# Designing a minibinder for PHLOEM PROTEIN 2-LIKE A1

The starting design is an 84-residue minibinder directed at PHLOEM PROTEIN 2-LIKE A1 from Mesangiospermae. All structures and binding outcomes here are computed, and none has been checked by experiment.

Target sequence, possibly a single domain of the protein: MQKYWVDESGYNCFTVYARDLSITWSSEQRYWHWLPLNDSSNEADIAVASLQNVCWLEVQGKLDASHLSPRVTYEVAFLVMMKDSSYGWNAPVTLKLECPGVDKKERTEILKDKFKNEFSELLVGTFSTGKGMEGDIKFSMFESGAWKRGLVIKGAVIHPAKSVKD

Starting binder: QKLNSLNFKEFKKYLQRAKKKNGFMSSDIKLLLKVHKAVQKKTGKKKVDLLDVFEYVVENYPKEARALTKILEAVIDLVKKDNQ

Here is the predicted structure of the unmutated complex.
């Protein structure tokens, strides 16, 4: 399920909800529970993915870039929250962004003590559409090494990057 | 549920079906068969939960784990289809 909206500047924005992400073993209750989103202002049947316990965290998403506004620098971020019961987040999580015709981008982030009890943006990366972009934007989050728990994934958001005064 | 538990003969058959459909490497298939036997020995059970195979792979074969996990996902998908 995707959500589309237009920002204050008239640019196209998207949310890719967790059900449309590829989450390794997400159908296995040993590793993931699917819970309703408690958002009384939005009554869509939105489920979030709640991590029970994994050592192999692998989350992948994509979006058709042809629907993005041209001549815009976009930001891709996962919408995530850490429950109070979370632990195992001392090792860096690898975040990758792949765009058509652009070199792959990669960054790492340590999630310990971040995103507590409120959905927030975990930045994957930024890209520019130029005159227009064809193909899929692919984004991912990966870590394998420590047993991890307490991460909740609402989805990913693709929106114009915050402008720094040029 | 027990849908993900297979004995060695069943697991070998599903691995061959998954290999035929996806072109997985024979060396990875052989390694998963060794892992099934190792988990069987550790648990003492003839039927082995494939998620226990997965966890064994991540702990003992981290370099191969990405490739082996994709094979295990394909096997579980085949098992689920057969039991619908």
């Amino acid at each position: 399920m995707q959500k589309y909206w237009v920002d204050e500047s008239g640019y196209n924005c998207f949310t890719v909800y967790a059900r449309d992400l590829s989450i390794t073993w997400s159908s296995e209750q040993r590793y993931w529970h699917w819970l309703p989103l408690n958002d009384s202002s939005n009554e869509a049947d939105i489920a979030v993915a709640s991590l029970q316990n994994v050592c192999w965290l692998e989350v992948q998403g994509k979006l058709d870039a042809s629907h993005l506004s041209p001549r815009v620098t976009y930001e891709v971020a996962f919408l995530v929250m850490m429950k109070d019961s979370s632990y195992g987040w001392n090792a860096p999580v690898t975040l990758k962004l792949e765009c058509p015709g652009v070199d792959k981008k990669e960054r790492t982030e340590i999630l310990k003590d971040k995103f507590k009890n409120e959905f927030s943006e975990l930045l994957v990366g930024t890209f520019s559409t130029g005159k227009g972009m064809e193909g899929d934007i692919k984004f991912s989050m990966f870590e394998s090494g420590a047993w991890k728990r307490g991460l909740v994934i609402k989805g990913a958001v693709i929106h114009p990057a915050k402008s720094v005064k040029d | 549920q027990k849908l993900n538990s297979l004995n060695f003969k069943e697991f070998k058959k599903y691995l061959q079906r998954a290999k035929k459909k996806n072109g997985f490497m024979s060396s990875d298939i052989k390694l998963l068969l060794k892992v099934h036997k190792a988990v069987q020995k550790k648990t003492g059970k003839k039927k082995v939960d494939l998620l226990d195979v997965f966890e064994y792979v991540v702990e003992n074969y981290p370099k191969e784990a990405r490739a082996l996990t994709k094979i295990l996902e394909a096997v579980i998908d085949l098992v689920k289809k057969d039991n619908q």

The binder lays helices 3 and 4 across an aromatic patch formed by the target's Trp25, Tyr31, Trp56 and Trp147. Around this patch, binder Asp49, Asp52 and Glu55 form salt bridges with target Arg30, while binder Arg66 and Lys80 pair with target Glu58 and Glu28, respectively.

Each design is made from, and compared with, the best one so far, called the template. Replacements are always in the binder.

## The helices over Trp25 and Trp56

What is the likely effect of histidine in place of Ile76?

Result: Likely a loss in binding. Ile76, on helix 4, packs against target Trp25, and with histidine the binder has no reliable predicted position. Giving up a greasy contact may be costly in this template, which stays unchanged.

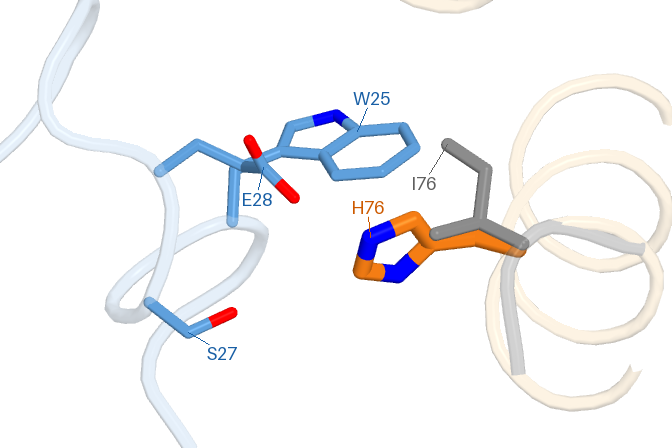
Histidine (orange) in place of Ile76 (gray), overlaid on the template's pose near target Trp25, Ser27 and Glu28 (blue). These views use one predicted model apiece and draw its polar contacts as dashes; the text counts only contacts that most of the models share.

Does tyrosine in place of Arg66 make a stronger binder or a weaker one?

Result: A weaker one, by prediction. Arg66, on helix 4, lies against target Trp56 and pairs with target Glu58. Neutral tyrosine cannot keep that salt bridge, which may be why this design fails to dock convincingly.

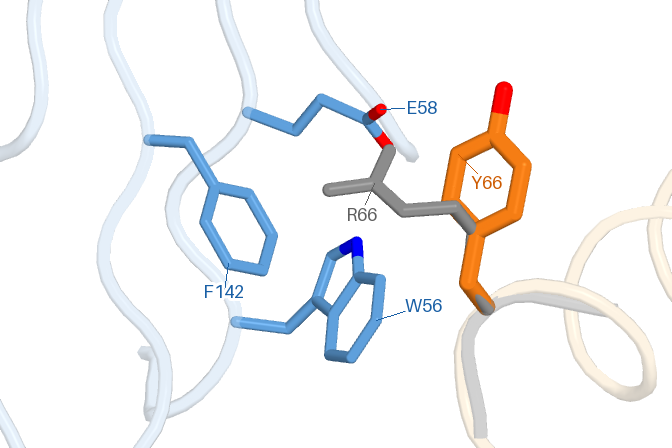
Tyrosine in place of Arg66, overlaid on the template's pose near target Trp56, Glu58 and Phe142.

With arginine in place of Leu51, methionine in place of Ala65 and phenylalanine in place of Arg66, does binding go down?

Result: Yes, predicted binding drops. Leu51, on helix 3, nestles among target Trp25, Glu28, Arg30 and Tyr31, where a new positive charge could repel Arg30. The other replacements alter residues touching target Trp56. No dependable complex emerges, and the blame cannot be divided.

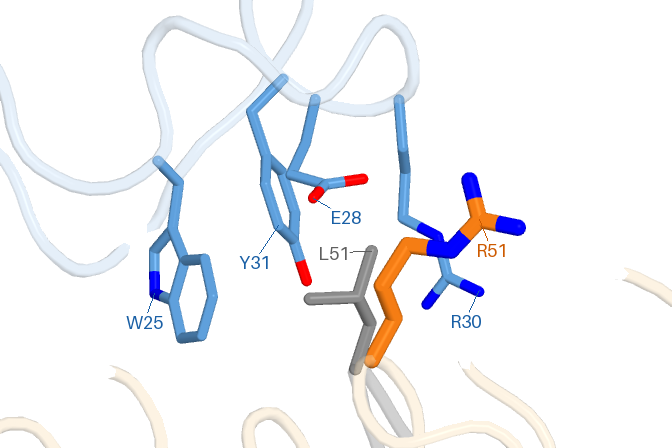
Arginine in place of Leu51, overlaid on the template's pose near target Trp25, Glu28, Arg30 and Tyr31.

What would you expect from tyrosine in place of Phe54, lysine in place of Ala65 and phenylalanine in place of Leu72?

Result: Probably weaker binding. Phe54, on helix 3, touches target Trp25, Tyr31 and Trp56, while Ala65 meets Trp56 and Leu72, on helix 4, meets Trp25. All the new side chains are larger, so crowding is plausible, but the docking is too uncertain to show it. The template stands.

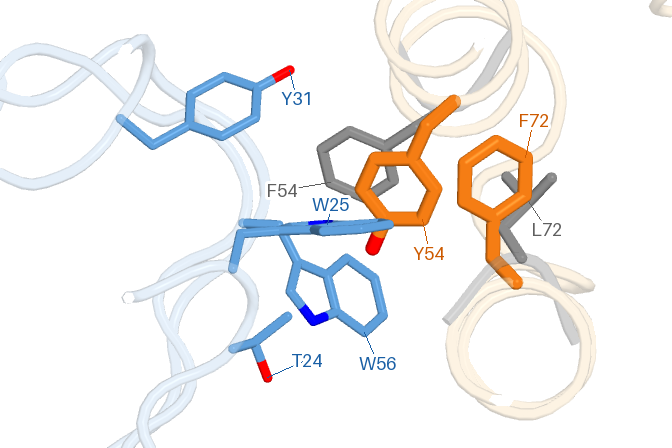
Tyrosine in place of Phe54 and phenylalanine in place of Leu72, overlaid on the template's pose near target Trp25, Tyr31 and Trp56.

## Around Cys55 and Trp56

Does methionine in place of Glu59 weaken or strengthen the binder's grip?

Result: It greatly strengthens the predicted grip. Glu59, on helix 3, has no lasting contact with the target, whereas methionine packs against target Cys55. A flexible, nonpolar side chain probably suits this surface better than an acid. Although binder Leu72 loses its packing on target Trp25, this design becomes the template.

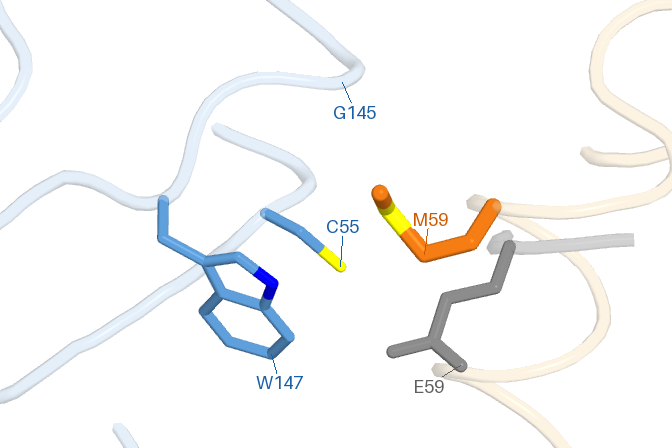
Methionine in place of Glu59, near target Cys55, Gly145 and Trp147.

On this template, is binding preserved, improved or reduced by tyrosine in place of Arg66?

Result: Greatly reduced, in the model. The salt bridge to target Glu58 is again forfeited, and the binder's placement becomes doubtful. Met59 apparently cannot compensate, so Arg66 stays.

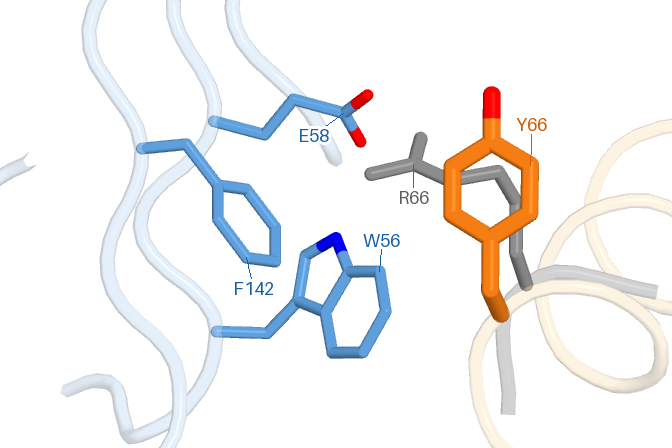
Tyrosine in place of Arg66, near target Trp56, Glu58 and Phe142.

What is methionine in place of Ala65 likely to do?

Result: Likely a large loss in binding. Ala65, on helix 4, rests its methyl group against target Trp56. Methionine leaves no trustworthy binding arrangement, perhaps because a longer side chain holds the helix away from the ring.

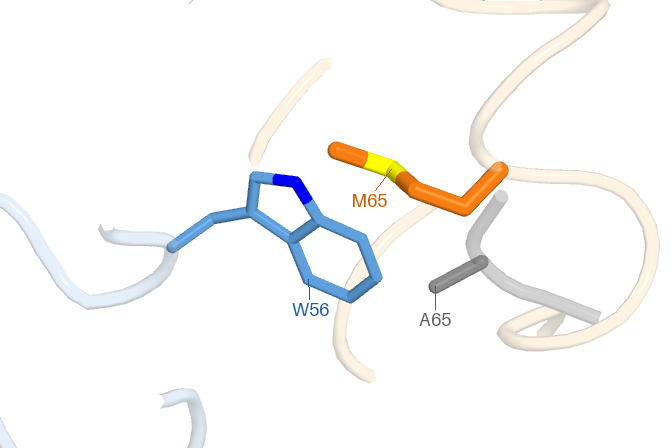
Methionine in place of Ala65, beside target Trp56.

Is the binder stronger or weaker with valine in place of Phe54, glutamine in place of Glu55 and tyrosine in place of Val58?

Result: It is predicted to be much weaker, with no settled position on the target. Along helix 3, the replacements shrink an aromatic contact, neutralize a partner of target Arg30, and add bulk where Val58 meets target Cys55 and Trp56. Their separate effects are unknown.

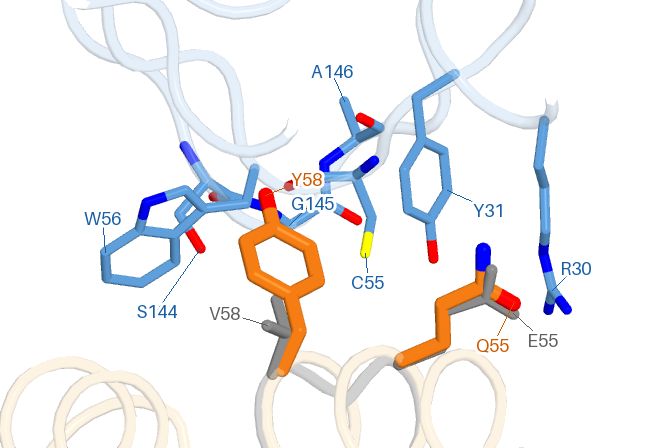
Tyrosine in place of Val58 and glutamine in place of Glu55, overlaid on the template's pose near target Arg30, Tyr31, Cys55 and Trp56.

Does binding go down with leucine in place of Ala65?

Result: Yes, predicted binding falls steeply. Like methionine, leucine turns alanine's contact with target Trp56 into an uncertain fit. Both are hydrophobic, so size is the likelier problem, and the template keeps Ala65.

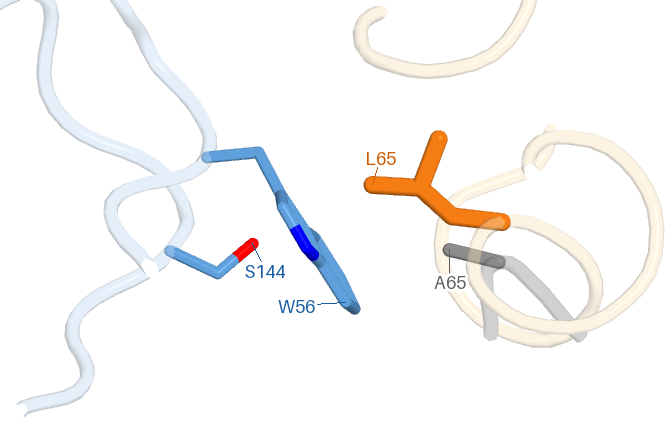
Leucine in place of Ala65, near target Trp56 and Ser144.

## Helix 3 beside Arg30 and Tyr31

What should phenylalanine in place of Glu55 and methionine in place of Val58 do to binding?

Result: Probably weaken it greatly. Glu55 pairs with target Arg30, hydrogen-bonds to Tyr31 and packs on Tyr31 and Trp147. Phenylalanine cannot supply those polar interactions, and methionine may overfill valine's space by target Cys55 and Trp56. The model cannot place this design reliably.

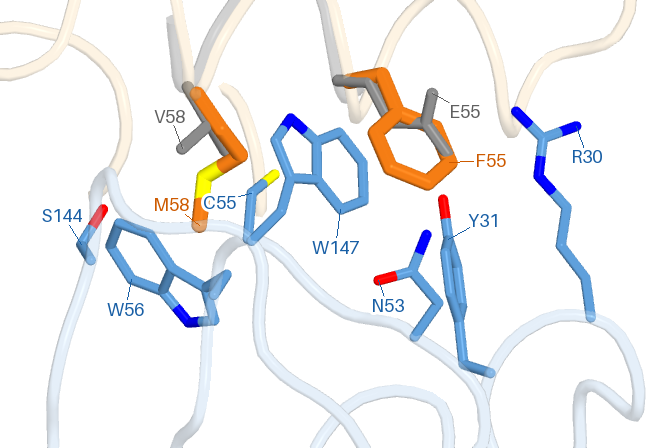
Phenylalanine in place of Glu55 and methionine in place of Val58, overlaid on the template's pose near target Arg30, Tyr31, Cys55 and Trp56.

Does phenylalanine in place of Glu55, on its own, loosen or tighten the grip?

Result: It loosens the predicted grip sharply. Even with Val58 intact, no convincing complex forms. Aromatic neighbors might seem to invite another ring, but the acid's bonds to target Arg30 and Tyr31 appear to matter more.

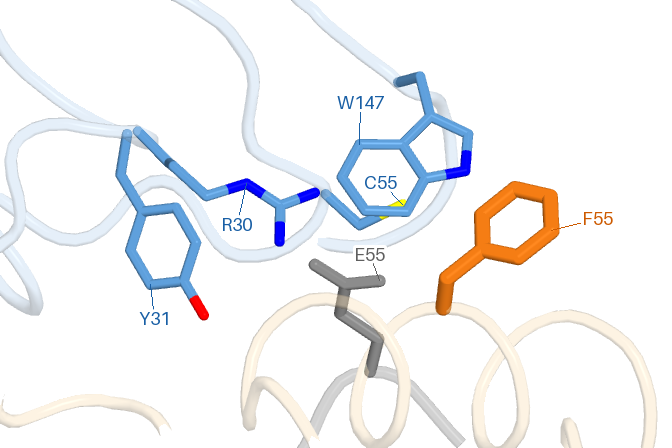
Phenylalanine in place of Glu55, near target Arg30, Tyr31, Cys55 and Trp147.

Is binding preserved, improved or reduced with leucine in place of Glu55?

Result: Greatly reduced, by prediction, and the docking is again unresolved. Leucine is closer to glutamate in size, which points to the missing carboxylate more than to bulk. The template keeps Glu55.

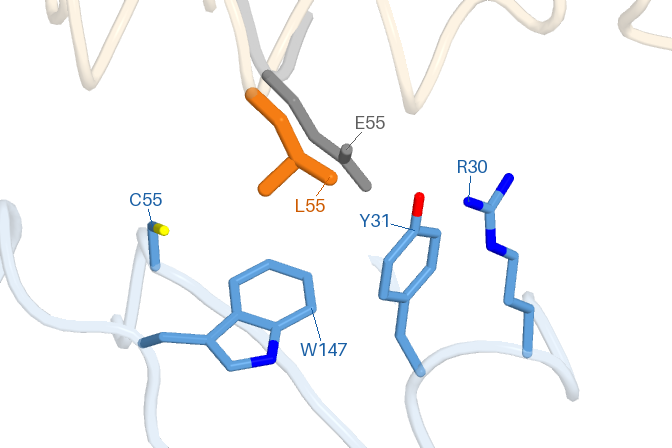
Leucine in place of Glu55, near target Arg30, Tyr31, Cys55 and Trp147.

## Along the tryptophan face

What is the likely effect of valine in place of Thr69 together with histidine in place of Ile76?

Result: Likely a gain in binding. On helix 4, Thr69 only grazes target Trp25, whereas valine, similar in shape but nonpolar, packs on target Trp56. His76 keeps isoleucine's contact with Trp25 and also packs against and hydrogen-bonds to target Glu28. Binder Arg66 gains contact with target Phe142.

Histidine alone lost on the starting design, so its value seems to depend on its surroundings, and neither replacement can take sole credit. Both enter the template.

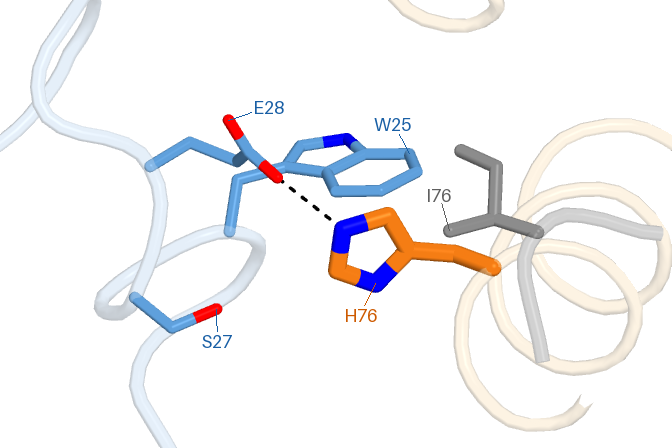
Histidine in place of Ile76, near target Trp25, Ser27 and Glu28.

Do serine in place of Val58 and phenylalanine in place of Leu72 give a stronger binder or a weaker one?

Result: A much weaker one is predicted, and its position is uncertain. Serine offers less nonpolar surface than valine to target Cys55 and Trp56, while phenylalanine enlarges a residue that merely brushes target Trp25. Either could be responsible, and neither is kept.

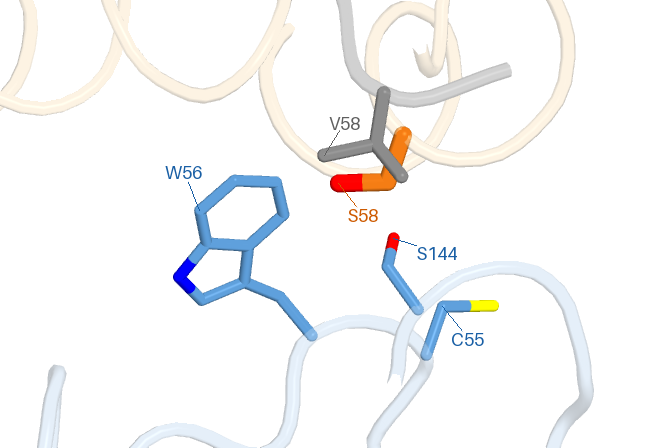
Serine in place of Val58, near target Cys55, Trp56 and Ser144.

Does binding go down with lysine in place of Glu73?

Result: No, predicted binding goes up. Glu73, on helix 4, only packs on target Trp25. Lysine keeps that contact, packs against and hydrogen-bonds to target Thr24, and forms a salt bridge with target Glu58. A positive charge seems better matched to this acidic neighbor, and Lys73 joins the template.

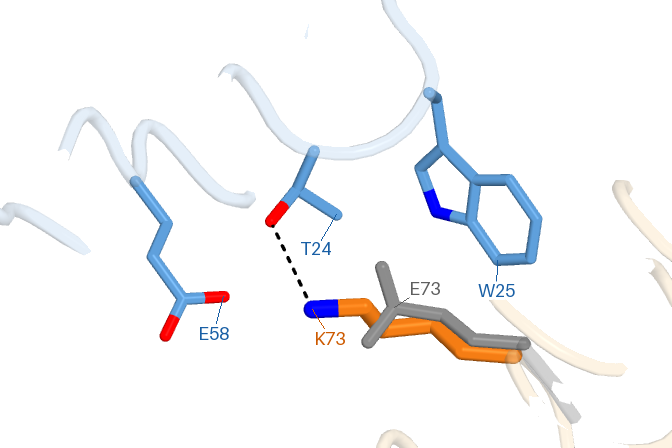
Lysine in place of Glu73, near target Thr24, Trp25 and Glu58.

## The loop before helix 3 and the aromatic patch

What would you expect histidine in place of Asp49 to do?

Result: Probably weaken binding greatly. Asp49, in a binder loop, forms a salt bridge with target Arg30, which histidine hardly reaches. Binder His76 also stops packing on target Glu28. The lost charge pair is the likeliest cause.

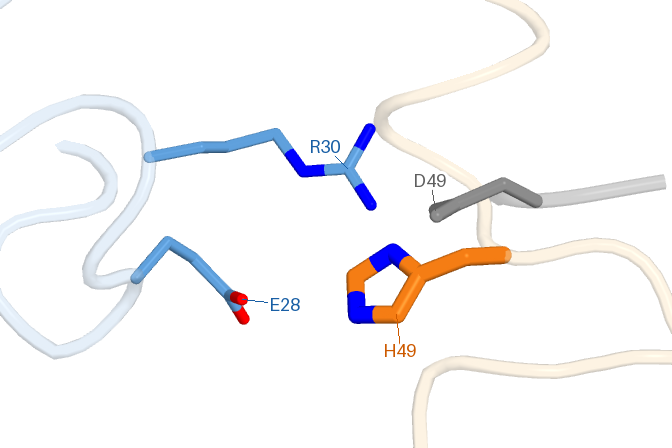
Histidine in place of Asp49, near target Glu28 and Arg30.

Do arginine in place of Lys20, glutamate in place of Lys46 and histidine in place of Asp49 weaken or strengthen the grip?

Result: They greatly weaken the predicted grip. Positions 20, on helix 1, and 46, in the loop, make no sustained target contact before or after. His49 now packs on and hydrogen-bonds to target Arg30, but this seems a poor substitute for the salt bridge. Binder Asn4 also loses its hydrogen bond to target Glu28. The template is unchanged.

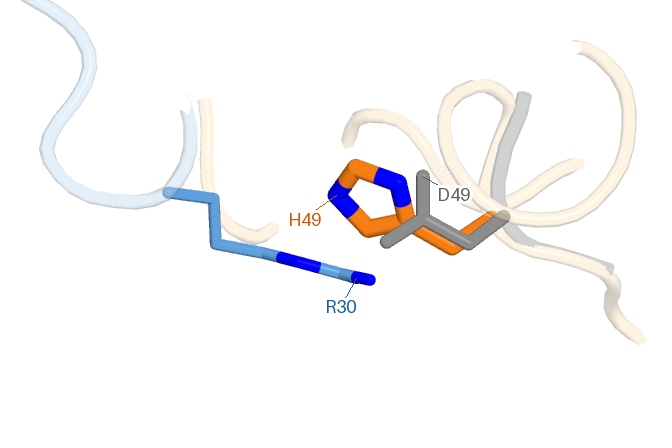
Histidine in place of Asp49 beside target Arg30, with the template overlaid on the new pose.

Is binding preserved, improved or reduced with glutamate in place of Lys46, alanine in place of Phe54 and tyrosine in place of Arg66?

Result: Improved, by prediction, and all three are carried forward. Glu46 stays clear of the target. Ala54 keeps contact with target Trp25 but gives up Tyr31 and Trp56. Tyr66 keeps target Trp56 but gives up Phe142 and the Glu58 salt bridge. Elsewhere, binder Glu55 gains packing on target Cys55, and Lys73 loses its hydrogen bond to target Thr24.

These mostly lost contacts do not explain the gain. Tyr66 may be tolerable now because Lys73 pairs with target Glu58, but no design isolates that effect.

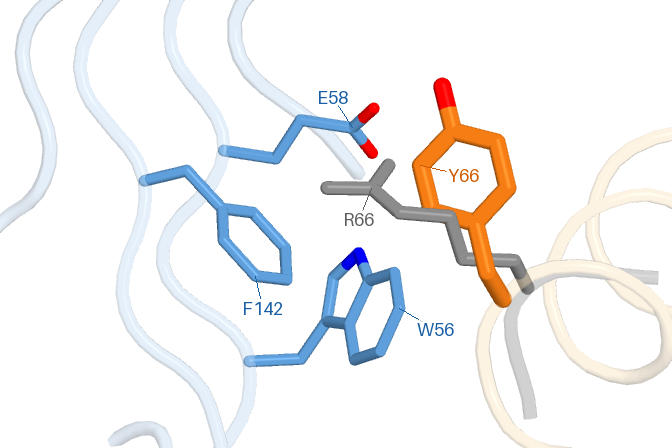
Tyrosine in place of Arg66, near target Trp56, Glu58 and Phe142.

## What this target wants from a binder

That last design is the best overall, with a confidently modelled interface and far better predicted binding than the start.

Final binder: QKLNSLNFKEFKKYLQRAKKKNGFMSSDIKLLLKVHKAVQKKTGKEKVDLLDVAEYVVMNYPKEAYALVKILKAVHDLVKKDNQ

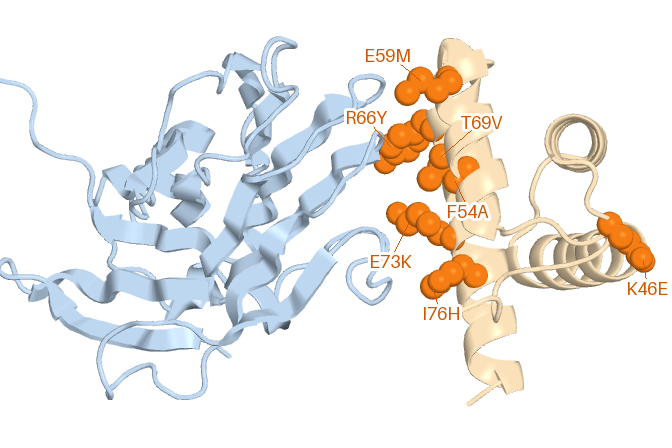
The final complex, with the target pale blue, the binder pale orange and side chains that differ from the start as orange spheres.

The predictions favor closely fitting nonpolar side chains over the target's aromatic patch and Cys55: binder Leu51, Val58, Met59, Ala65 and Val69. Of these, Met59 brings a large gain on its own, and in the final complex it touches both Cys55 and Trp147.

Around the patch, they favor complementary charges. Binder Asp49, Asp52 and Glu55 face target Arg30, Lys73 faces target Glu58, and Lys80 faces target Glu28. His76, Ala54 and Tyr66 gain only alongside other replacements, so they should not be assumed to transfer alone.

The predictions disfavor bulk at binder position 65, hydrophobic residues at 55, histidine at 49, and removing Arg66 when nothing else pairs with target Glu58.